Student: The target is Ubiquitin-protein ligase, from Pentapetalae; the binder is an 81-residue minibinder.
Target sequence: MVDEALSILLLVASLPEGINEIGKLSFVQTLVEIIKDGTPKNKECAAALLLVLGSHNSSFILAALQYGSYDHLKEMSTSGTNRARRKANSIFRLISKSQHIG
Starting binder sequence: SKRSLRRLEIPLELAYIALQRLQKKGKTDPKLRRRGKKVLKKVIKIARRMLKKAKKRGNKDATAVVKKILKKFEALLKKFN

Computed backbone of the complex, before any changes:
Amino acid sequence: MVDEALSILLLVASLPEGINEIGKLSFVQTLVEIIKDGTPKNKECAAALLLVLGSHNSSFILAALQYGSYDHLKEMSTSGTNRARRKANSIFRLISKSQHIG
Amino acid sequence: SKRSLRRLEIPLELAYIALQRLQKKGKTDPKLRRRGKKVLKKVIKIARRMLKKAKKRGNKDATAVVKKILKKFEALLKKFN
Repeated sequence: MVDEALSILLLVASLPEGINEIGKLSFVQTLVEIIKDGTPKNKECAAALLLVLGSHNSSFILAALQYGSYDHLKEMSTSGTNRARRKANSIFRLISKSQHIG
Repeated sequence: SKRSLRRLEIPLELAYIALQRLQKKGKTDPKLRRRGKKVLKKVIKIARRMLKKAKKRGNKDATAVVKKILKKFEALLKKFN
């Protein structure tokens, strides 16, 4: 059921204006908690949403790191489904950009 | 559990708040109004399915959460014209 609630939020985020409005509302802690201990499908959905938000505004990626997401995203990138691994790898690319490593 | 209920409730309430703000912006943006209405219709379909599942499982707390938000989504749809 949590996966269906996250899917509803992903539907809203399918609109650029929806991403903007979601971005004004703090949710990153809940996403990181789901990435840490959710079901495989819930982790995939939470990572997808974090990727969409972080692609729009890098501050979401920085907040996710402050909540301790790095090791769990690394786990997902090595032992997740193909889709979960791709989401985690894309998030790592955003982490690289947010650190301004040039 | 309390953790599972929060993980259900928070994304639903955020979706409602975001859609409500889109509805207000859609008053002066016909393309946004049409796209937002389409998204909200899909959201209502999923929420109705969630309500059926919560009732079937006898989960009173999840039923209450989903029932409340579904009413809010349906009321919001009327404002999209």

Tutor: Every structure and every verdict on binding here is computed; nothing has been measured.

Student: Take L22I/I46T, one change on helix 1 and one on helix 2. Does it leave the binder binding the target any differently from the starting design?

Tutor: Yes, more strongly, by prediction, so both changes enter the template. The binder's L22 lies against the target's E17 and G18; I22 touches L15 and E17 instead. On helix 2, T46 keeps the contact I46 has with the target's I8, though it is smaller and more polar. Elsewhere, K25 loses its salt bridge with the target's E21, and L14 and I17 lose contact with L25. The contacts don't explain the gain, and the round can't say which change earns it.

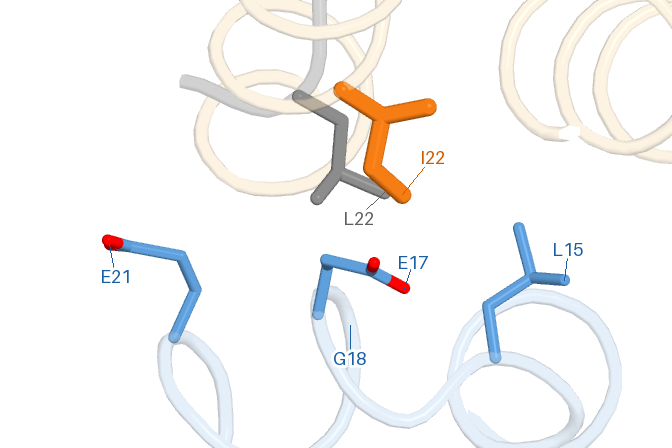
L22I on the binder, with the old side chain in gray, the new one in orange and the target's L15, E17, G18 and E21 in blue. Throughout, dashed lines are the polar contacts of just the one model drawn; only those that persist from model to model count as bonds in the text.

Student: Next is K25Q, on helix 1. If it is made, does binding to the target suffer?

Tutor: No, it is predicted to hold steady, and the template stays as it is. In this template the binder's K25 has only a light contact with the target's E17. Q25 gives up the positive charge but forms an H-bond to the target's E21. A likely reading is that a neutral polar side chain serves about as well beside that acidic residue.

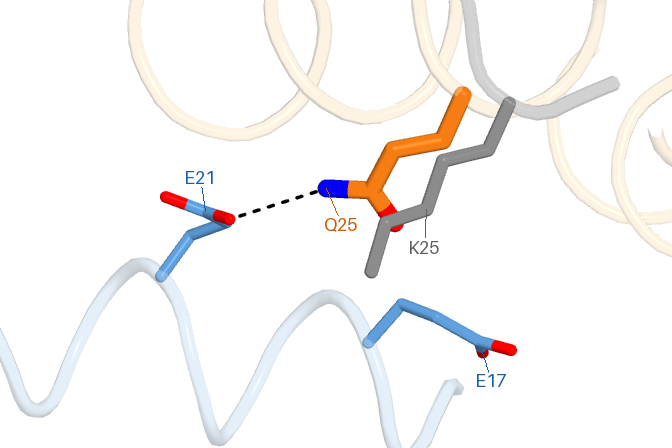
K25Q on the binder, with the target's E17 and E21.

Student: What about A18M, also on helix 1? Is the result a stronger or weaker binder?

Tutor: Neither; the prediction is comparable to before, and A18 stays. A18 is small and meets only the target's E21. M18 reaches much further, touching L9, V12, G18, E21 and I22. Meanwhile the binder's P11 loses F27, I22 loses E17 and K42 loses L11. Perhaps the contacts gained by the larger side chain are offset by those lost around it.

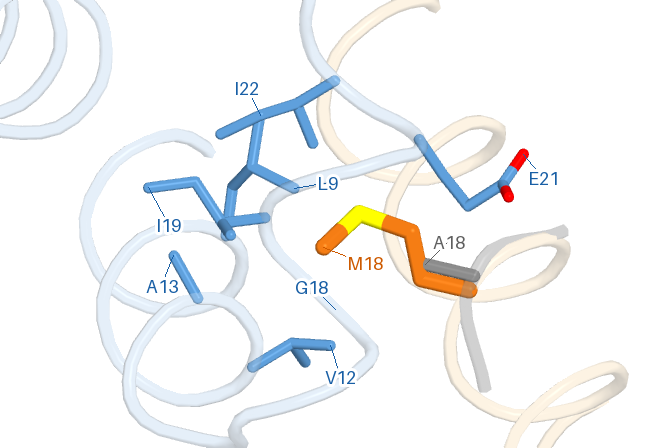
A18M on the binder, with the target's L9, V12, A13, G18, I19, E21 and I22.

Student: Would L14V, on helix 1, leave the binder binding any differently from the template?

Tutor: Yes, more strongly, according to the prediction, and V14 is carried forward. The binder's L14 rests against the target's F27 alone, while V14 meets L9, I22, L25 and F27. Both side chains are greasy, but valine is smaller, so leucine may simply be the less comfortable fit here. The neighbours move too: R6 gains a salt bridge with the target's E33, and I17 regains L25.

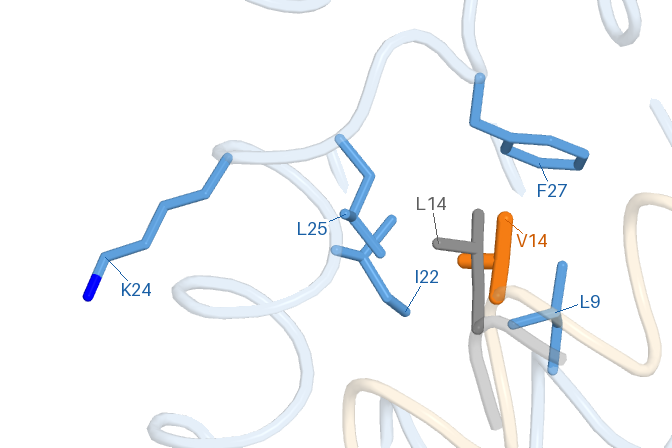
L14V on the binder, with the target's L9, I22, K24, L25 and F27.

Student: Now A18Q/R35T, on helices 1 and 2. Does binding suffer?

Tutor: Yes, it is predicted to suffer, so neither change is kept. Q18 actually gains: it lies against the target's V12 and I22, and its side chain H-bonds to the backbone of G18. On helix 2, T35 keeps only a faint contact with L15, where R35 lies firmly. A shorter, uncharged side chain at 35 may be part of the cost, but the two changes come together, so the blame can't be assigned.

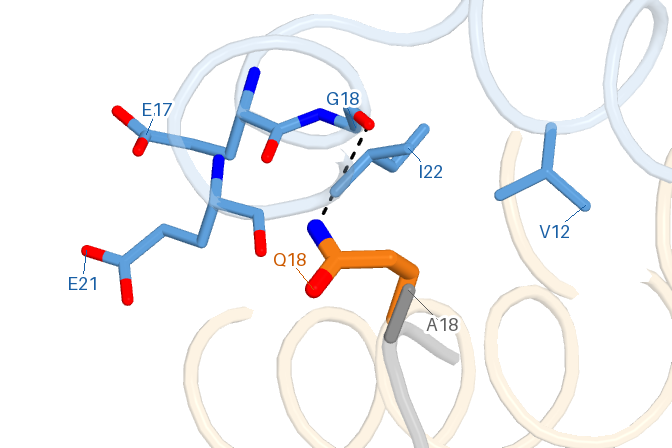
A18Q on the binder, with the target's V12, E17, G18, E21 and I22.

Student: Then R21Y, on helix 1. Stronger or weaker?

Tutor: Weaker, and by a large margin in the prediction; R21 stays. The binder's R21 both lies against the target's E21 and forms a salt bridge with it. Y21 touches V12, L15, G18 and E21, but carries no charge to pair with that glutamate, which is a likely reason for the drop. The whole binder also settles differently: R3 loses its salt bridge with the target's D37, and R7 loses its H-bond to the backbone of E33. More contacts at one position don't make up for that.

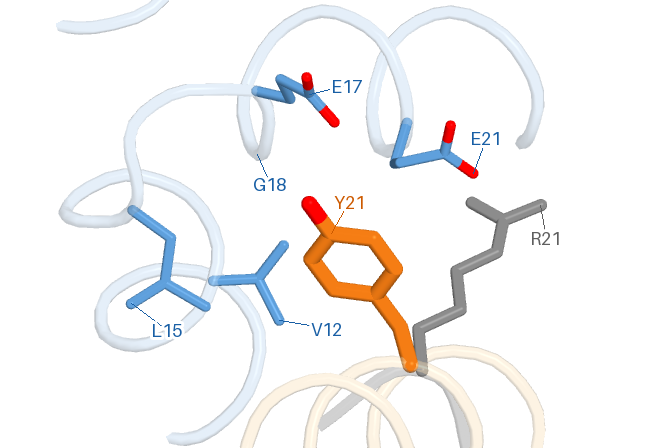
R21Y on the binder, the old binder laid onto the new pose, with the target's V12, L15, E17, G18 and E21.

Student: Does L12F, on helix 1, make the binder bind any differently from the template?

Tutor: No, essentially no differently, as predicted, and L12 remains. The binder's L12 sits against the target's A5, while F12 sits against I8. One greasy side chain replaces another and finds a greasy neighbour, which probably explains the even result. The aromatic ring brings no visible advantage.

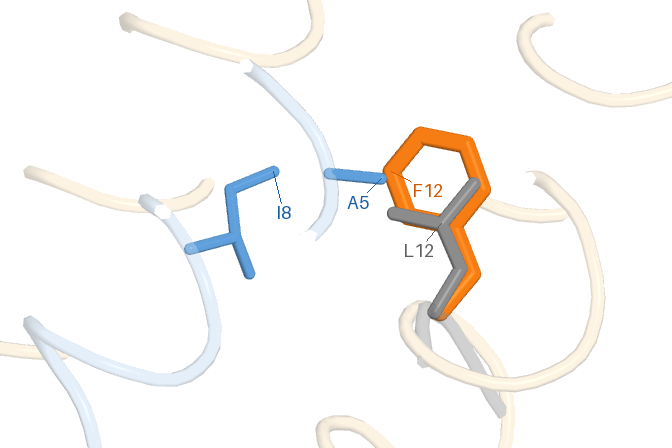
L12F on the binder, with the target's A5 and I8.

Student: If R3K is made, near the start of helix 1, does binding suffer?

Tutor: No, the prediction holds steady, and the template keeps R3. The binder's R3 forms a salt bridge with the target's D37, in a loop, and K3 forms the same one. Both side chains are positively charged, so the swap plausibly costs nothing.

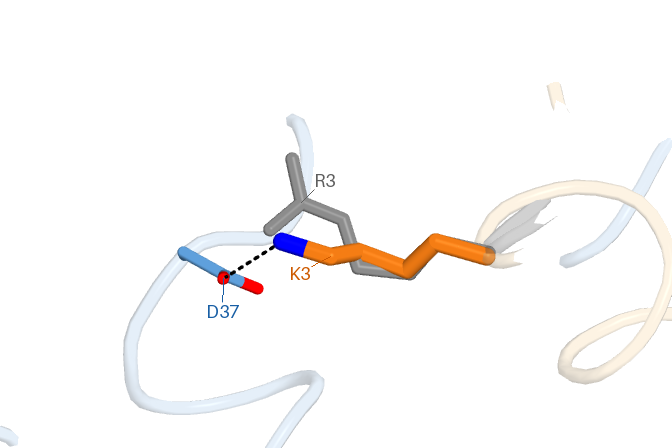
R3K on the binder, with the target's D37.

Student: Back to position 14 with V14Q. Is that a stronger or weaker binder?

Tutor: Neither; it is predicted to be comparable, and V14 stays. Q14 keeps only the target's F27 and gives up L9, I22 and L25, while I17 loses L25 again. Since the prediction doesn't fall, the wider contact of V14 can't be the whole story of its gain over leucine. Position 14 seems to tolerate a polar side chain, and the contacts don't show why.

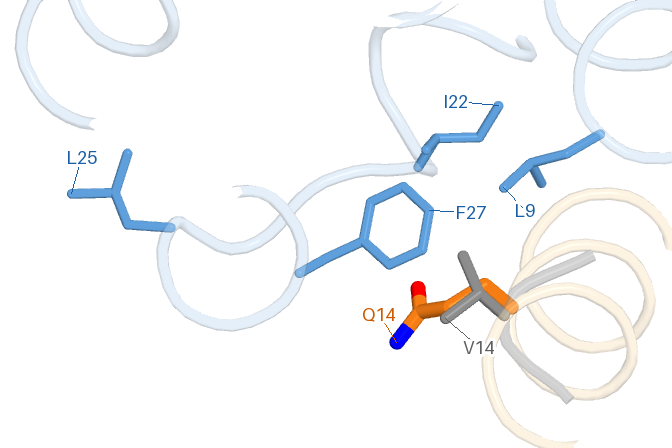
V14Q on the binder, with the target's L9, I22, L25 and F27.

Student: And L12P, on helix 1? Does it bind any differently?

Tutor: Yes, far more weakly, by prediction, so it is dropped. Yet P12 still touches the target's A5, and I8 as well. The local contacts therefore don't account for the fall. The likelier cause is the helix itself: proline can't make the usual backbone H-bond within a helix, and this one falls inside helix 1, which carries much of the interface.

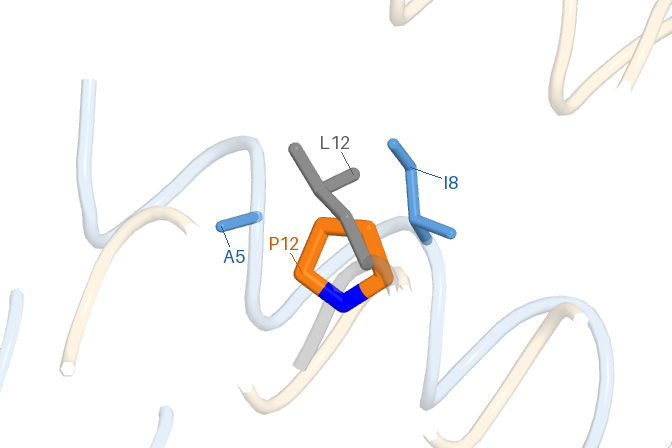
L12P on the binder, with the target's A5 and I8.

Student: With I10R, on helix 1, does binding to the target suffer?

Tutor: No, binding is predicted to improve, and R10 joins the template. The binder's I10 lies against the target's F27. R10 keeps that contact, and its side chain adds an H-bond to the backbone of L25, though R6 loses its salt bridge with E33. A long, positively charged side chain seems to suit this spot better than a purely greasy one.

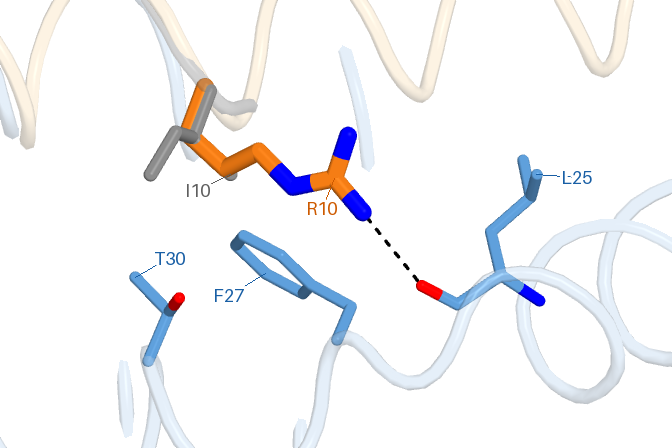
I10R on the binder, with the target's L25, F27 and T30.

Student: Then is R10K a stronger or weaker binder?

Tutor: Neither; the prediction is about level, and R10 stays. K10 still lies against the target's F27 but lacks the H-bond to the backbone of L25, while R6 recovers its salt bridge with E33. So that H-bond doesn't look essential. What the two side chains share is length and positive charge, which may be what counts.

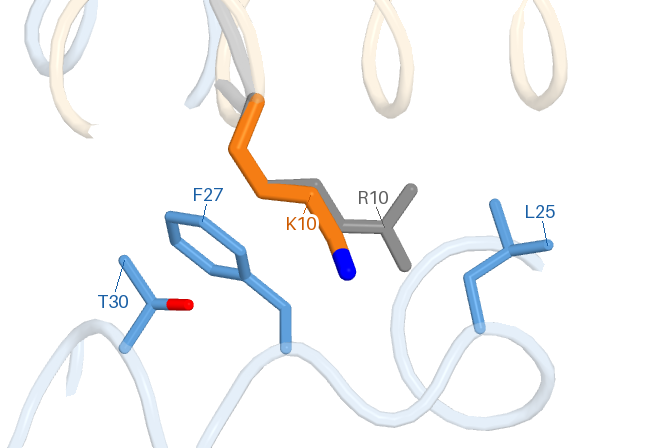
R10K on the binder, with the target's L25, F27 and T30.

Student: What of R10I/R35D, on helices 1 and 2? Any different from the template?

Tutor: Yes, more weakly, by prediction, and both changes are left out. I10 touches the target's F27 and T30 but loses the H-bond to L25. D35 still lies against L15, though its charge is now negative. Going back to isoleucine at 10 undoes a change that helped on its own, so some loss is expected from that; how much D35 adds is unknown.

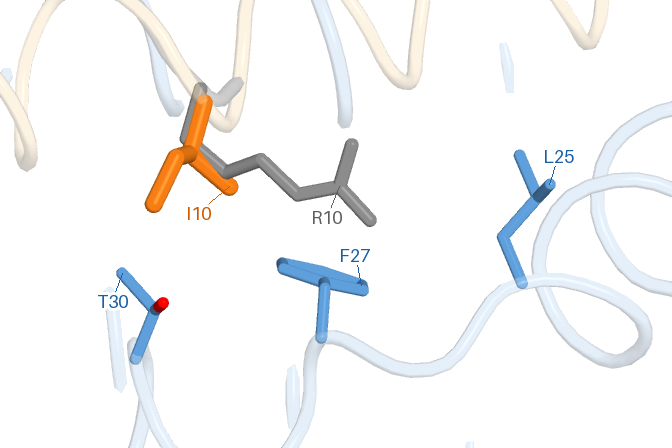
R10I on the binder, with the target's L25, F27 and T30.

Student: If P11D is made, on helix 1, does binding suffer?

Tutor: Yes, it is predicted to suffer, and P11 stays. P11 lies among the target's A5, L6, L9 and F27. D11 keeps all of these but L6, yet it puts a negative charge among greasy side chains, a likely reason for the loss. The binder's R7 also loses its contacts with E33, and R10 loses F27.

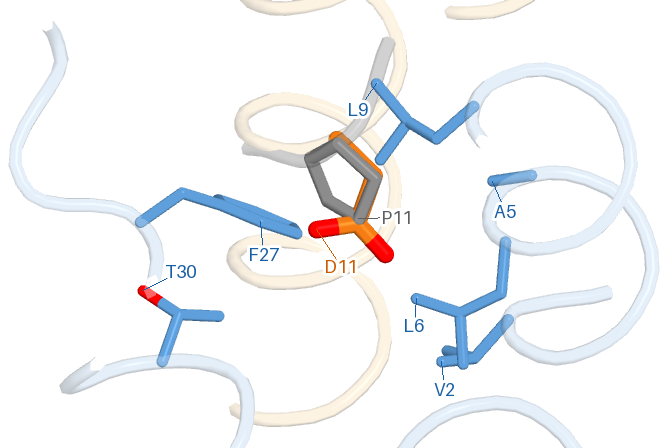
P11D on the binder, with the target's V2, A5, L6, L9, F27 and T30.

Student: R3P, near the start of helix 1: stronger or weaker?

Tutor: Neither; it is predicted to be comparable, and R3 stays. P3 has no lasting contact with the target, so the salt bridge with D37 is gone. The interface apparently doesn't depend on that one charge pair.

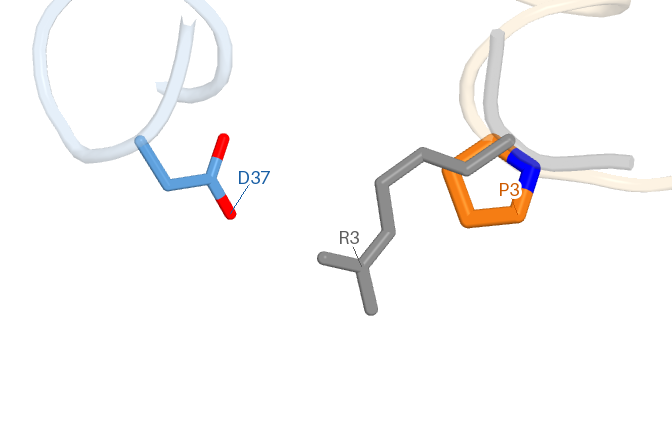
R3P on the binder, with the target's D37.

Student: Does R7H/K56R, on helices 1 and 2, bind any differently?

Tutor: No, essentially no differently in the prediction, so the template is unchanged. H7 still lies against the target's V2, E33 and I34 and H-bonds to E33, but it loses the salt bridge with D37. The binder's R6 gains one with E33, which may compensate. Position 56 doesn't touch the target before or after.

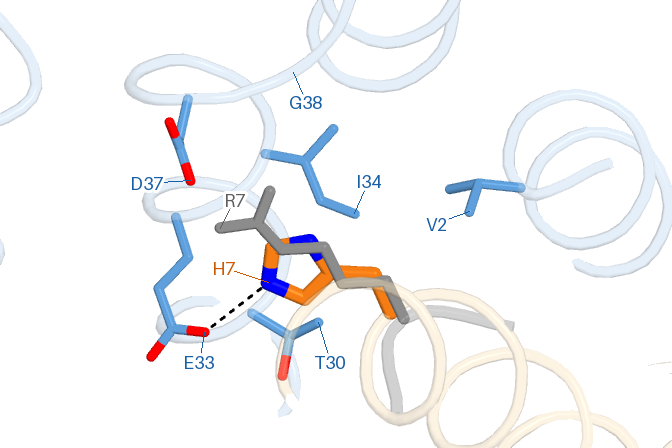
R7H on the binder, with the target's V2, T30, E33, I34, D37 and G38.

Student: K25Q again, now on the newer template. Does binding suffer this time?

Tutor: No, it is again predicted to hold steady, and K25 stays. Here K25 has a salt bridge with the target's E21 but also sits near the like charge of K24. Q25 swaps the salt bridge for an H-bond to E21. Losing both the attraction and the repulsion may roughly cancel out.

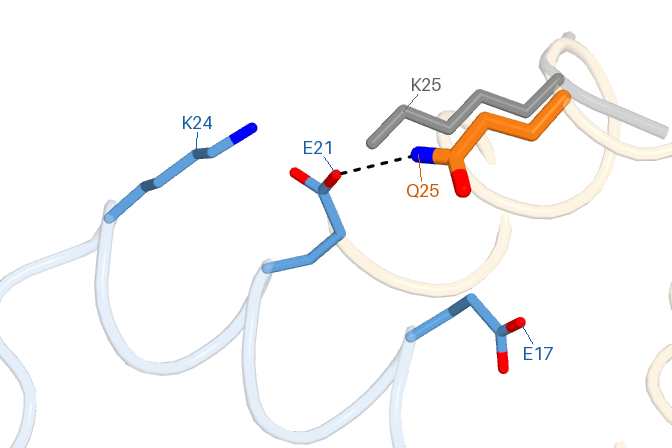
K25Q on the binder, with the target's E17, E21 and K24.

Student: And A54I, on helix 2: stronger or weaker?

Tutor: Neither; the prediction is comparable, and A54 stays. Both A54 and the bulkier I54 rest against the target's M1, but the binder's M50 loses its own contact with M1. The extra greasy surface may only be replacing what M50 supplied.

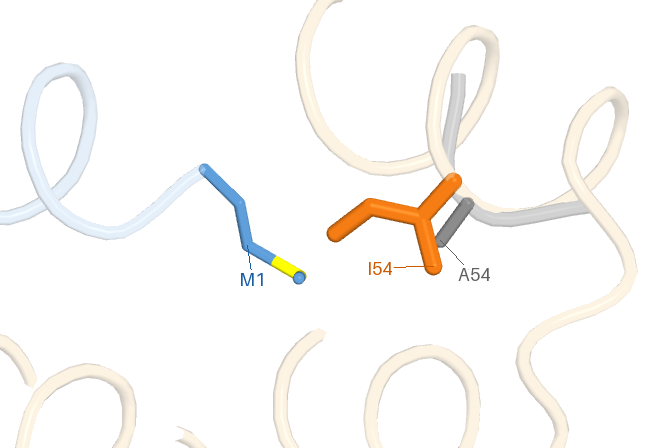
A54I on the binder, with the target's M1.

Student: Which design is best overall, then?

Tutor: The template that includes L22I/I46T, L14V and I10R. It is predicted to bind far better than the starting design.
Final binder sequence: SKRSLRRLERPLEVAYIALQRIQKKGKTDPKLRRRGKKVLKKVIKTARRMLKKAKKRGNKDATAVVKKILKKFEALLKKFN

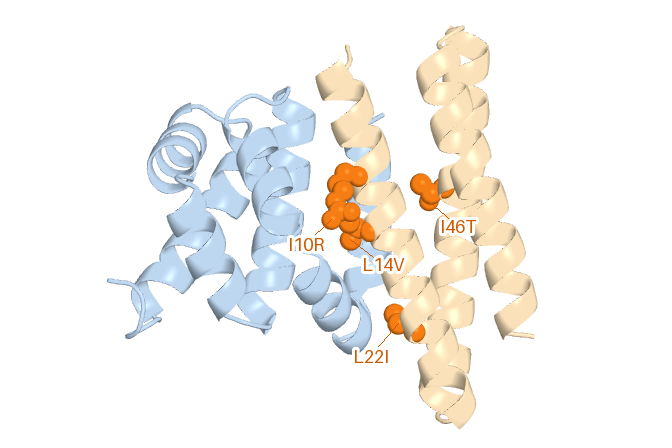
The whole final complex, target in pale blue and binder in pale orange, with the side chains that differ from the start as orange spheres.

Student: So what does this target want from a binder?

Tutor: The predictions favor two helices lying over a greasy surface with charged residues around it. On helix 1, P11 and L12 meet the target's A5, with L6, L9 and I8 close by. Keep position 12 greasy, since leucine and phenylalanine do equally well, but avoid proline there. Avoid aspartate at 11.

At 14, valine is favored over leucine, and glutamine matches it, so greasiness isn't a strict need. At 10, beside F27, arginine or lysine is favored, and arginine beats isoleucine.

The clearest charge to respect is the target's E21: keep R21 facing it, because tyrosine there is predicted to be very costly. Position 25 is more relaxed, taking lysine or glutamine. The salt bridges to D37 also look dispensable one at a time: R3 can change, and so can R7 when histidine keeps its other contacts.

On helix 2, V39, V43 and M50 supply greasy contacts to residues such as L11, I8 and A5, while K53 pairs with E4; none of these four is tested. Keeping R35 is prudent, since both rounds that replace it are predicted to weaken binding, though each carries a second change. I22 and T46 are worth keeping as a pair, with their separate shares unknown. And a larger side chain that simply touches more, such as M18 or I54, isn't predicted to help by itself.